Improving the predicted binding of a nanobody to a ParB-like nuclease domain protein

The target is a ParB-like nuclease domain-containing protein from Pseudomonadota: MVSKGSDVTPEIIQKALQGDLAISGQNFVSLSAIQRYVDRLLKGDVAPPIKMVGNVIVDGNHRYIAAKILGRSPEVAPGTLSPSKAGQTKSVSDVKIDLVDWGNR

The starting binder is a nanobody (VHH): EVKLVESGGGLVQPGGSLRLSCAASGFTVSTYIMGWYRQTPGKQRDLVADITPSGLTAYGDSVKGRFTISRDNTKNTVYLQMNSLKPEDTAVYYCARAKDDDTQEYDYWGQGTQVTVSS

Structure prediction before any mutation:
Amino acid sequence: MVSKGSDVTPEIIQKALQGDLAISGQNFVSLSAIQRYVDRLLKGDVAPPIKMVGNVIVDGNHRYIAAKILGRSPEVAPGTLSPSKAGQTKSVSDVKIDLVDWGNR
Amino acid sequence: EVKLVESGGGLVQPGGSLRLSCAASGFTVSTYIMGWYRQTPGKQRDLVADITPSGLTAYGDSVKGRFTISRDNTKNTVYLQMNSLKPEDTAVYYCARAKDDDTQEYDYWGQGTQVTVSS
């Protein structure tokens, strides 16, 4: 479990997802996005619900991982799984972690 | 205006190679997840390869080990090197840009370039 003020690392993410049964519909996640969500959750902010179809995360992979790092369960709403995403699903633990922030351009 | 223009397709014999190019304008390719998809008539687009801003790559199972995605940031261009081509690789190949951080949905697509692998 990540404590207040600690940096999220790929190793922390891997440990948090060990044995996790969730499925991701994407190949990559951003470390800096996960860090931002962890920081917000530790501050007491309420994250928007993630979206799932069964155990497939169709929206909110970063929020899911941030919650798991903190030993929490994210709020879940139903989503939709596009056919193109259905062909590229994988265990959430197999999603590659990118160290570069994708967010603002 | 965001534009993606694919080129480099053509007719090639099995075992041959092609390099596809995707010239982008209206945005910087190195700040987005960029991908190559392919589509045969009557089927949905399948992911071939994608690349992140840091250069991490992922591949569809059927092309892993034969295809390589790359980019040249000075030319704002993404490439797909296709080696050991098979008839099953025959398709229209599309370049695409990912929409946002929390989904890997693609919001801009090129018009595509035809690759035909035939003896």
């Amino acid at each position: 479990m990540v404590s207040k003020g600690s940096d999220v690392t790929p190793e922390i993410i891997q440990k948090a997802l060990q044995g996790d049964l969730a499925i991701s519909g994407q190949n990559f996640v951003s470390l800096s996005a996960i860090q931002r969500y962890v920081d917000r959750l530790l501050k007491g902010d309420v994250a928007p619900p993630i979206k799932m179809v069964g155990n497939v995360i169709v929206d909110g992979n970063h929020r899911y991982i941030a919650a798991k790092i903190l030993g929490r369960s994210p709020e879940v709403a139903p989503g939709t799984l596009s056919p193109s995403k259905a062909g590229q699903t994988k265990s959430v633990s197999d999603v590659k972690i990118d160290l570069v922030d994708w967010g603002n351009r | 205006e965001v534009k993606l223009v694919e080129s480099g397709g053509g007719l090639v014999q099995p075992g041959g190679s092609l390099r596809l190019s995707c010239a982008a304008s209206g945005f910087t390719v190195s700040t987005y997840i960029m991908g190559w998809y392919r589509q045969t008539p009557g089927k949905q687009r399948d992911l071939v390869a994608d690349i992140t801003p840091s250069g991490l790559t992922a591949y569809g199972d059927s092309v892993k080990g034969r295809f390589t995605i790359s980019r040249d940031n000075t030319k704002n261009t993404v490439y797909l090197q296709m080696n050991s081509l098979k008839p099953e690789d025959t398709a229209v190949y599309y370049c695409a840009r990912a929409k946002d951080d929390d989904t890997q949905e693609y919001d801009y697509w090129g018009q595509g370039t035809q690759v035909t692998v035939s003896s």

Residues are numbered sequentially along each chain, not by an antibody scheme. All structures are computed, and every statement about binding is a prediction drawn from scoring a modeled interface.

The site includes two aromatic target residues, Phe28 and Trp102, among mostly polar neighbors. Binder Ile33 in CDR1 touches both, while CDR2 covers target Asn27, Phe28 and Asp98. CDR3 reaches target Gln26, Asp59, His62, Arg63 and Lys85. Each step modifies the best design so far, called the parent sequence, and substitutions always refer to the binder.

Step 1. Thr52→Ser + Pro53→His + Asp102→Tyr is superior by the score and becomes the parent sequence. Binder Asp102 has a salt bridge to target Arg63, but also lies near the like-charged target Asp59. Tyrosine instead rests against target Ala33, His62, Trp102 and Arg105. In CDR2, Ser52 keeps the hydrogen bond to target Asp98, and His53 meets target Trp102 as proline does. The new aromatic packing is a plausible source of the gain, though the three substitutions are not separated.

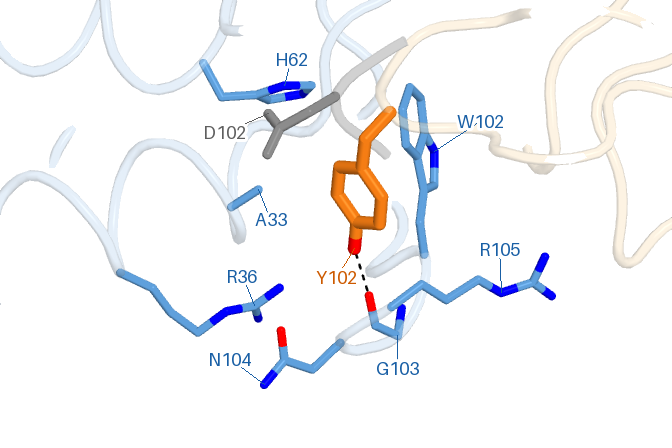
Asp102→Tyr, with the old side chain in gray, the new in orange, and target residues including Ala33, His62, Trp102 and Arg105 in blue. In every panel, a dashed line is a polar contact in that particular model; the text goes by what most predictions agree on, which may be fewer bonds.

Step 2. Ala58→Gly + Gln104→Asp scores as inferior and is dropped. Without its methyl group, CDR2 position 58 only grazes target Asn27 and Phe28. In CDR3, Gln104 hydrogen-bonds to the backbone of those same residues, whereas the shorter aspartate, which has no amide to donate a bond, merely touches target Gln26 and Lys85. Both changes appear to loosen the same patch.

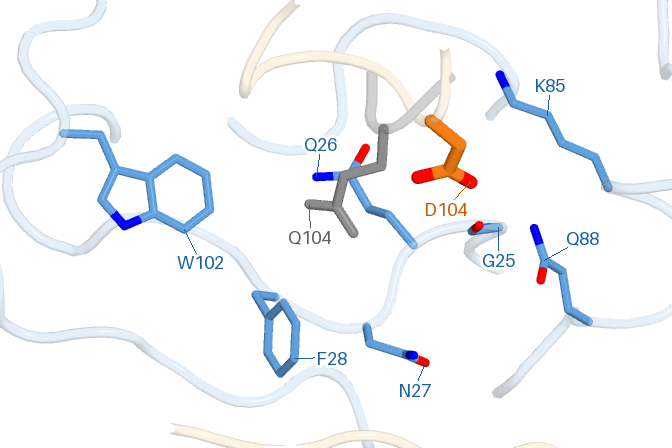
Gln104→Asp beside target Gln26, Asn27, Phe28 and Lys85.

Step 3. With Leu56→Ile + Tyr102→Asp, the design is inferior to the parent sequence. Ile56 in CDR2 retains contact with target Phe28 and Asp98 and adds Lys96. Aspartate at 102 recovers the salt bridge to target Arg63, along with the unfavorable approach to target Asp59. Its polar contacts seem a poor exchange for the packing of a ring.

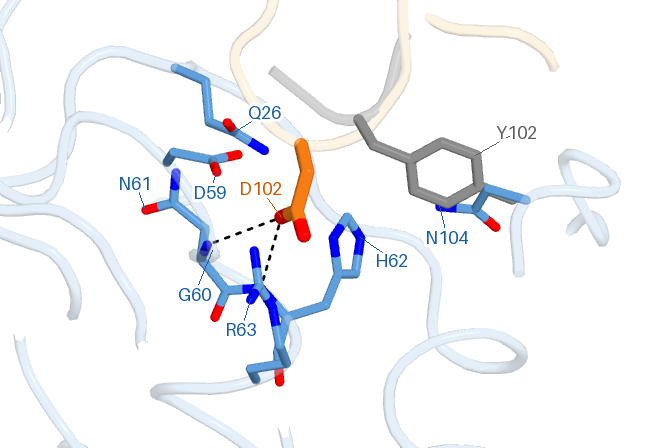
Tyr102→Asp with target Asp59, Gly60, His62 and Arg63.

Step 4. Tyr32→Asn + Asp50→Lys is far inferior by the score, and the variant cannot be placed reliably on the target. In the parent sequence, CDR1 Tyr32 makes no lasting contact, but CDR2 Asp50 hydrogen-bonds to target Asn27 and lies against Phe28. A long, positive lysine there is the likelier problem, although no dependable model shows it.

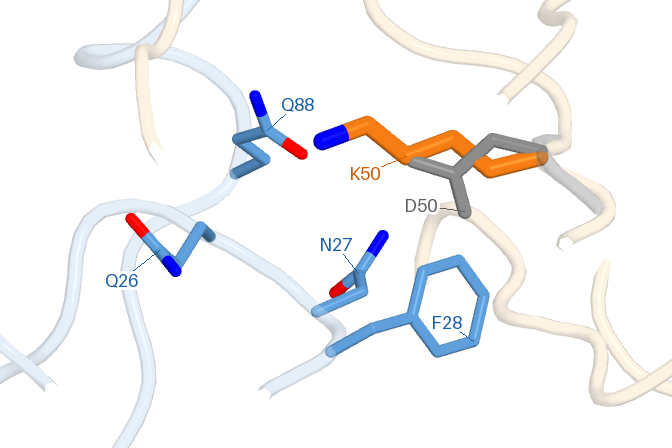
Asp50→Lys, overlaid on the parent sequence's pose, near target Asn27, Phe28 and Gln88.

Step 5. Thr31→Tyr + Ser54→Tyr leaves the score essentially unchanged, so the parent sequence stays. CDR1 position 31 has no steady partner with either side chain. At CDR2 position 54, tyrosine gives up serine's hydrogen bond to target Asp98 but spreads over target Asp98, Val100 and Trp102, which may be an even trade.

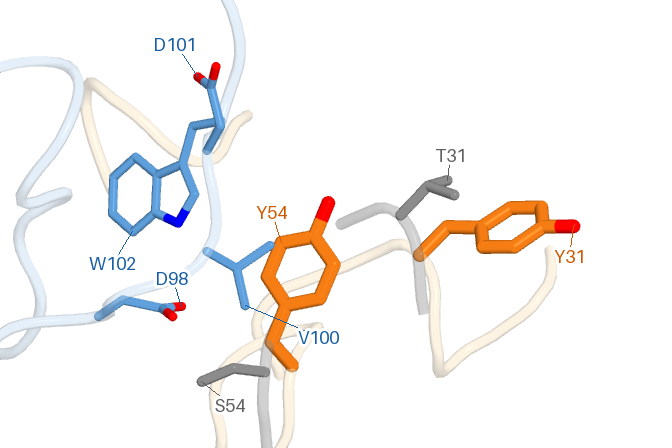
Ser54→Tyr and Thr31→Tyr with target Asp98, Val100 and Trp102.

Step 6. The pair Ser52→Arg + Tyr102→Asp proves far inferior and yields no trustworthy binding geometry. The same aspartate still allows a defined complex in step 3, so suspicion falls on the arginine. Binder Ser52 sits against target Phe28 and Asp98, where there may be too little room for a long side chain, even one whose charge complements Asp98.

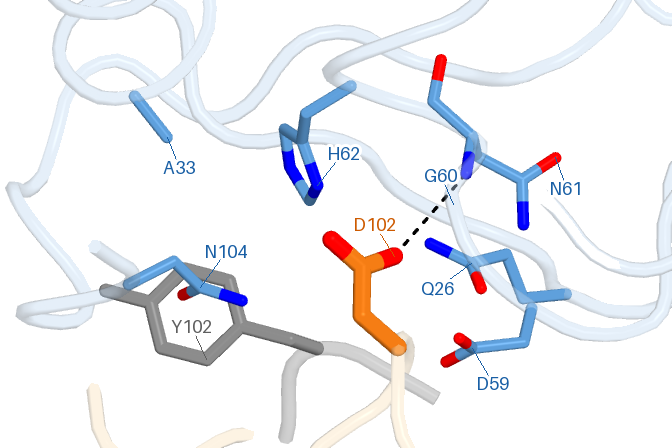
Tyr102→Asp among target Gln26, Ala33, Asp59 and His62.

Step 7. Thr103→Ser + Gln104→Asn gives an inferior score. Asparagine keeps the amide but is one carbon shorter, and binder position 104 loses its hydrogen bonds to the backbone of target Asn27 and Phe28. The backbone bond from binder position 103 moves from target Lys85 to Gln26, and binder Tyr102 leaves target Ala33 and His62. Two conservative changes thus seem enough to unsettle CDR3.

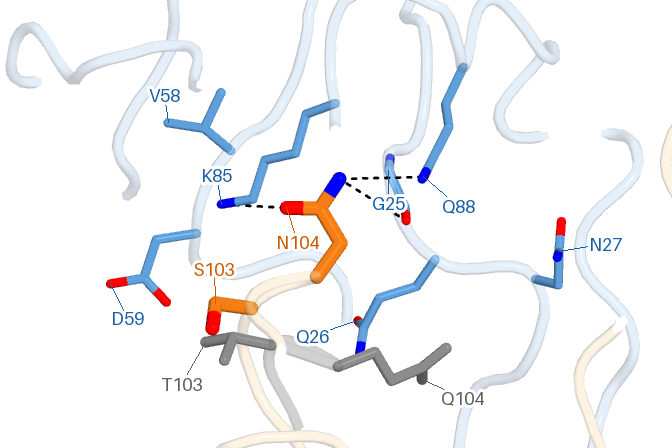
Gln104→Asn and Thr103→Ser near target Gly25, Gln26, Asn27 and Lys85.

Step 8. By the score, Ala58→Ser + Tyr102→Ser is inferior. Binder Ser58 preserves alanine's packing and adds a hydrogen bond to target Lys90. Binder Ser102 bonds to target Asp59 and Gly60 but vacates the surface the tyrosine covers, and binder Gln104 loses hold of target Phe28. The added hydrogen bonds apparently do not repay those losses.

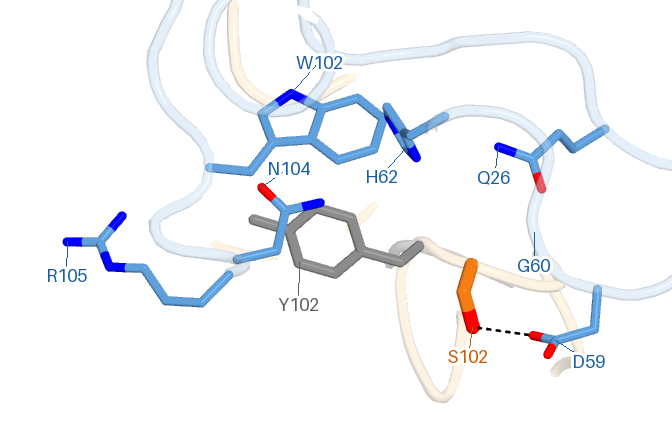
Tyr102→Ser with target Asp59, Gly60, His62, Trp102 and Arg105.

Step 9. Tyr32→Val + Thr103→His scores about level with the parent sequence and is not kept. Binder position 32 still lacks a steady contact. His103 in CDR3 maintains the backbone hydrogen bond to target Lys85 and adds a side-chain bond to target Asp59 without evident benefit. The backbone may matter more here than the side chain.

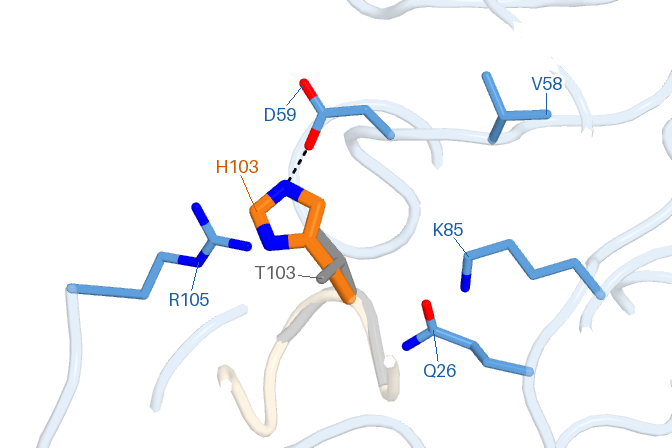
Thr103→His beside target Asp59 and Lys85.

Step 10. Ser54→Leu + Gln104→Tyr comes out far inferior, with no reliable model of the complex. The substitutions remove the hydroxyl that bonds to target Asp98 and the amide that bonds to the backbone of target Asn27 and Phe28. Since binder position 54 accommodates a bulky residue in step 5, replacing Gln104 is the more probable cause.

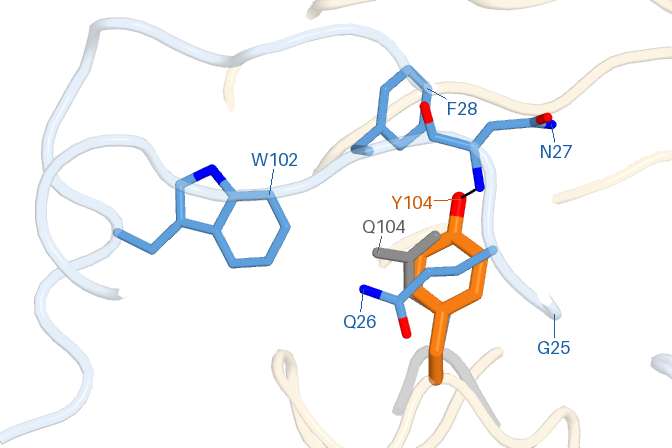
Gln104→Tyr with target Gln26, Asn27 and Phe28.

Step 11. The score rates Tyr32→Arg + Asp50→Phe + Ile51→Val as far inferior, and the binder's placement becomes uncertain. In the parent sequence, Tyr32 has no stable partner and Ile51 only brushes target Phe28. As in step 4, the likeliest explanation is that a larger side chain at binder position 50 disrupts the close polar fit with target Asn27.

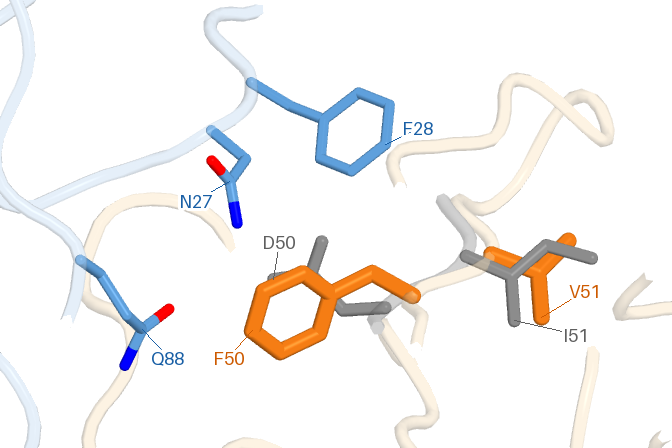
Asp50→Phe and Ile51→Val near target Asn27, Phe28 and Gln88.

Step 12. Ser52→Tyr + Tyr102→Ser is far inferior to the parent sequence. Tyr52 finds contacts with target Gln26, Phe28 and Trp102, but the nanobody shifts. Binder Ile33 comes off target Phe28, binder Asp50 loses its bond to target Asn27, and framework Tyr37 leaves target Ser84. Binder Ser102 hardly reaches the target. The fall exceeds that of step 8, which shares this serine, suggesting that bulk at 52 displaces its neighbors.

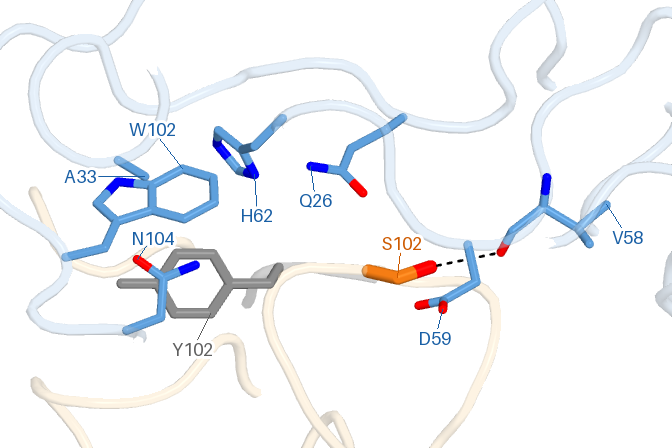
Tyr102→Ser among target Gln26, Val58, Asp59 and His62.

Step 13. For Thr31→Tyr + Thr57→Trp, the score is inferior. Binder Tyr31 just skims target Arg105, and CDR2 position 57 keeps its backbone hydrogen bond to target Lys96. The contacts do not explain the decline.

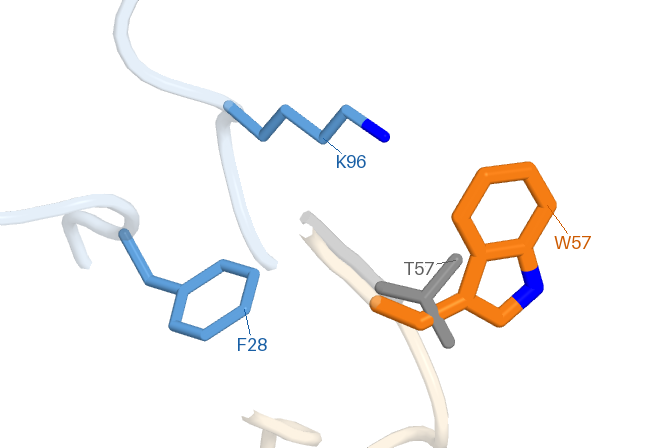
Thr57→Trp with target Phe28 and Lys96.

Step 14. His53→Thr + Glu105→Asp earns a superior score, and both substitutions enter the parent sequence. In CDR3, Glu105 hydrogen-bonds to target Ser82, while the shorter aspartate bonds to both Ser82 and Ser84 and nestles against Lys85. Binder Thr53 gives up histidine's contact with target Trp102. A better-placed carboxylate may account for the gain, but a contribution from position 53 cannot be excluded.

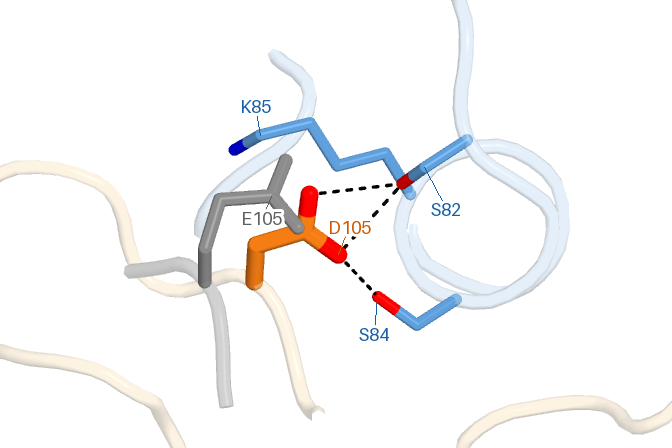
Glu105→Asp beside target Ser82, Ser84 and Lys85.

Step 15. Ile51→Leu + Ser52→Trp + Thr103→Tyr is far inferior by the score and produces no convincing bound arrangement. Binder Ile51 is marginal to the interface, and position 103 accepts a ring in step 9. That points to tryptophan at 52 crowding target Phe28, consistent with the arginine and tyrosine variants at this position.

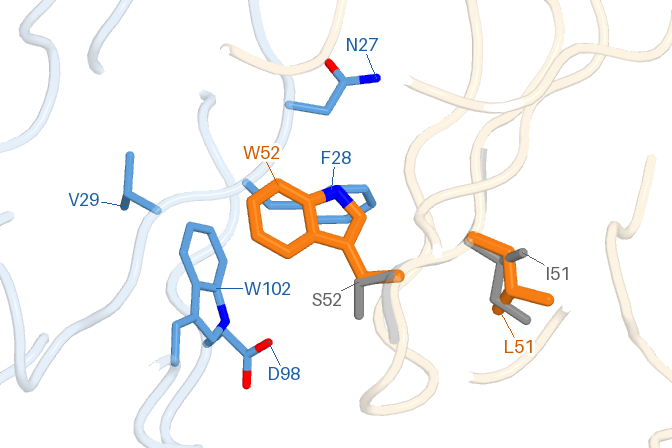
Ser52→Trp and Ile51→Leu, overlaid on the parent sequence's pose, near target Phe28, Asp98 and Trp102.

Step 16. With Asp101→Ile + Tyr102→Trp, the design is superior and becomes the parent sequence. Binder Ile101 forfeits a salt bridge to target Arg105 but offers a nonpolar surface to target Trp102. The binder's new tryptophan covers target Ala33, His62, Trp102 and Arg105, without tyrosine's hydrogen bond to the backbone of target Gly103. Framework Asp61 also gains a salt bridge to target Lys90. Fuller hydrophobic packing plausibly outweighs the lost polar bonds, though neither substitution is tested alone.

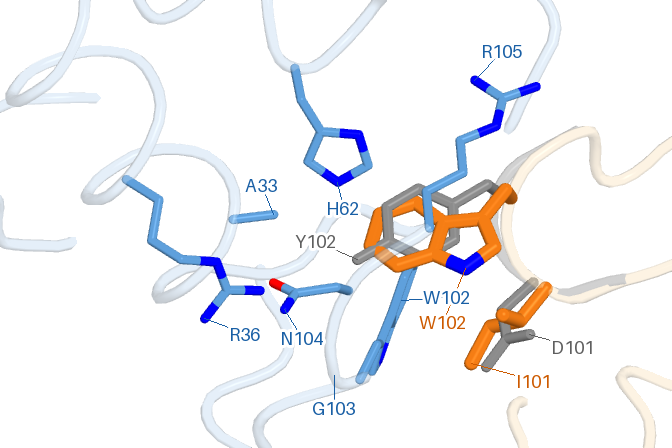
Tyr102→Trp and Asp101→Ile with target Ala33, His62, Trp102 and Arg105.

Step 17. Ile33→Phe + Ile101→Gly scores as far inferior and is discarded. Phe33 in CDR1 keeps contact with target Phe28 and adds target Trp102, but binder Gly101 loses its hold on that tryptophan. The salt bridge from binder Asp61 to target Lys90 also disappears. Glycine may leave a gap and make CDR3 more flexible, or phenylalanine may crowd the center of the site.

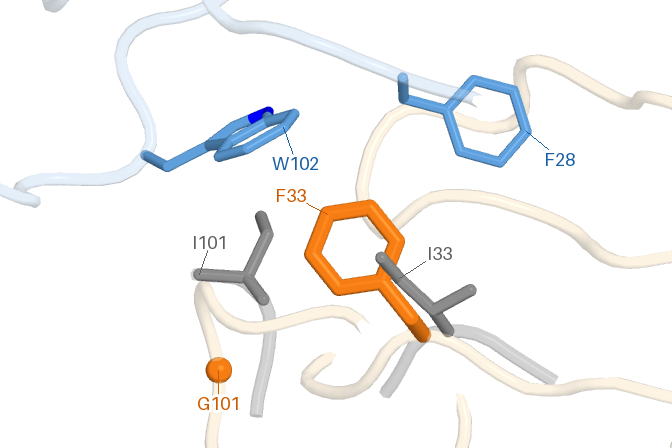
Ile33→Phe and Ile101→Gly beside target Phe28 and Trp102.

The best design overall is the one from step 16: EVKLVESGGGLVQPGGSLRLSCAASGFTVSTYIMGWYRQTPGKQRDLVADISTSGLTAYGDSVKGRFTISRDNTKNTVYLQMNSLKPEDTAVYYCARAKDIWTQDYDYWGQGTQVTVSS

Relative to the start, it carries Thr52→Ser + Pro53→Thr + Asp101→Ile + Asp102→Trp + Glu105→Asp. It is far superior by the score, and its interface is predicted with confidence.

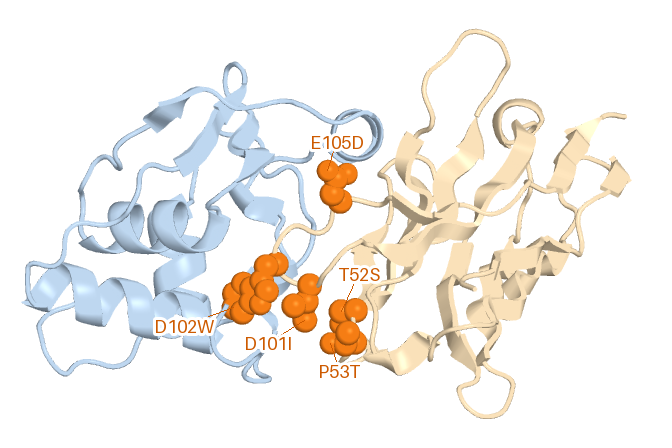
The final complex, with the target in pale blue, the binder in pale orange, and side chains that differ from the start as orange spheres.

For this target, the predictions favor a large aromatic residue at binder position 102, lying across target Ala33, His62, Trp102 and Arg105, with a hydrophobic neighbor such as isoleucine at binder position 101. Around target Asn27 and Phe28 they favor a close fit: binder Asp50 and Gln104 supply hydrogen bonds, position 52 stays small, and Ile33, Leu56 and Ala58 provide nonpolar packing. A short acidic side chain at binder position 105 appears to suit target Ser82 and Ser84. Binder positions 31, 32, 54 and 103 seem to tolerate some variation, with no predicted gain.

Bearing in mind that every substitution is judged alongside others, the predictions argue against bulky residues at binder positions 50 and 52, shortening or enlarging Gln104, small polar residues at 102, and combining phenylalanine at 33 with glycine at 101. They favor keeping the aromatic packing and the central hydrogen bonds intact over collecting extra polar contacts at the rim.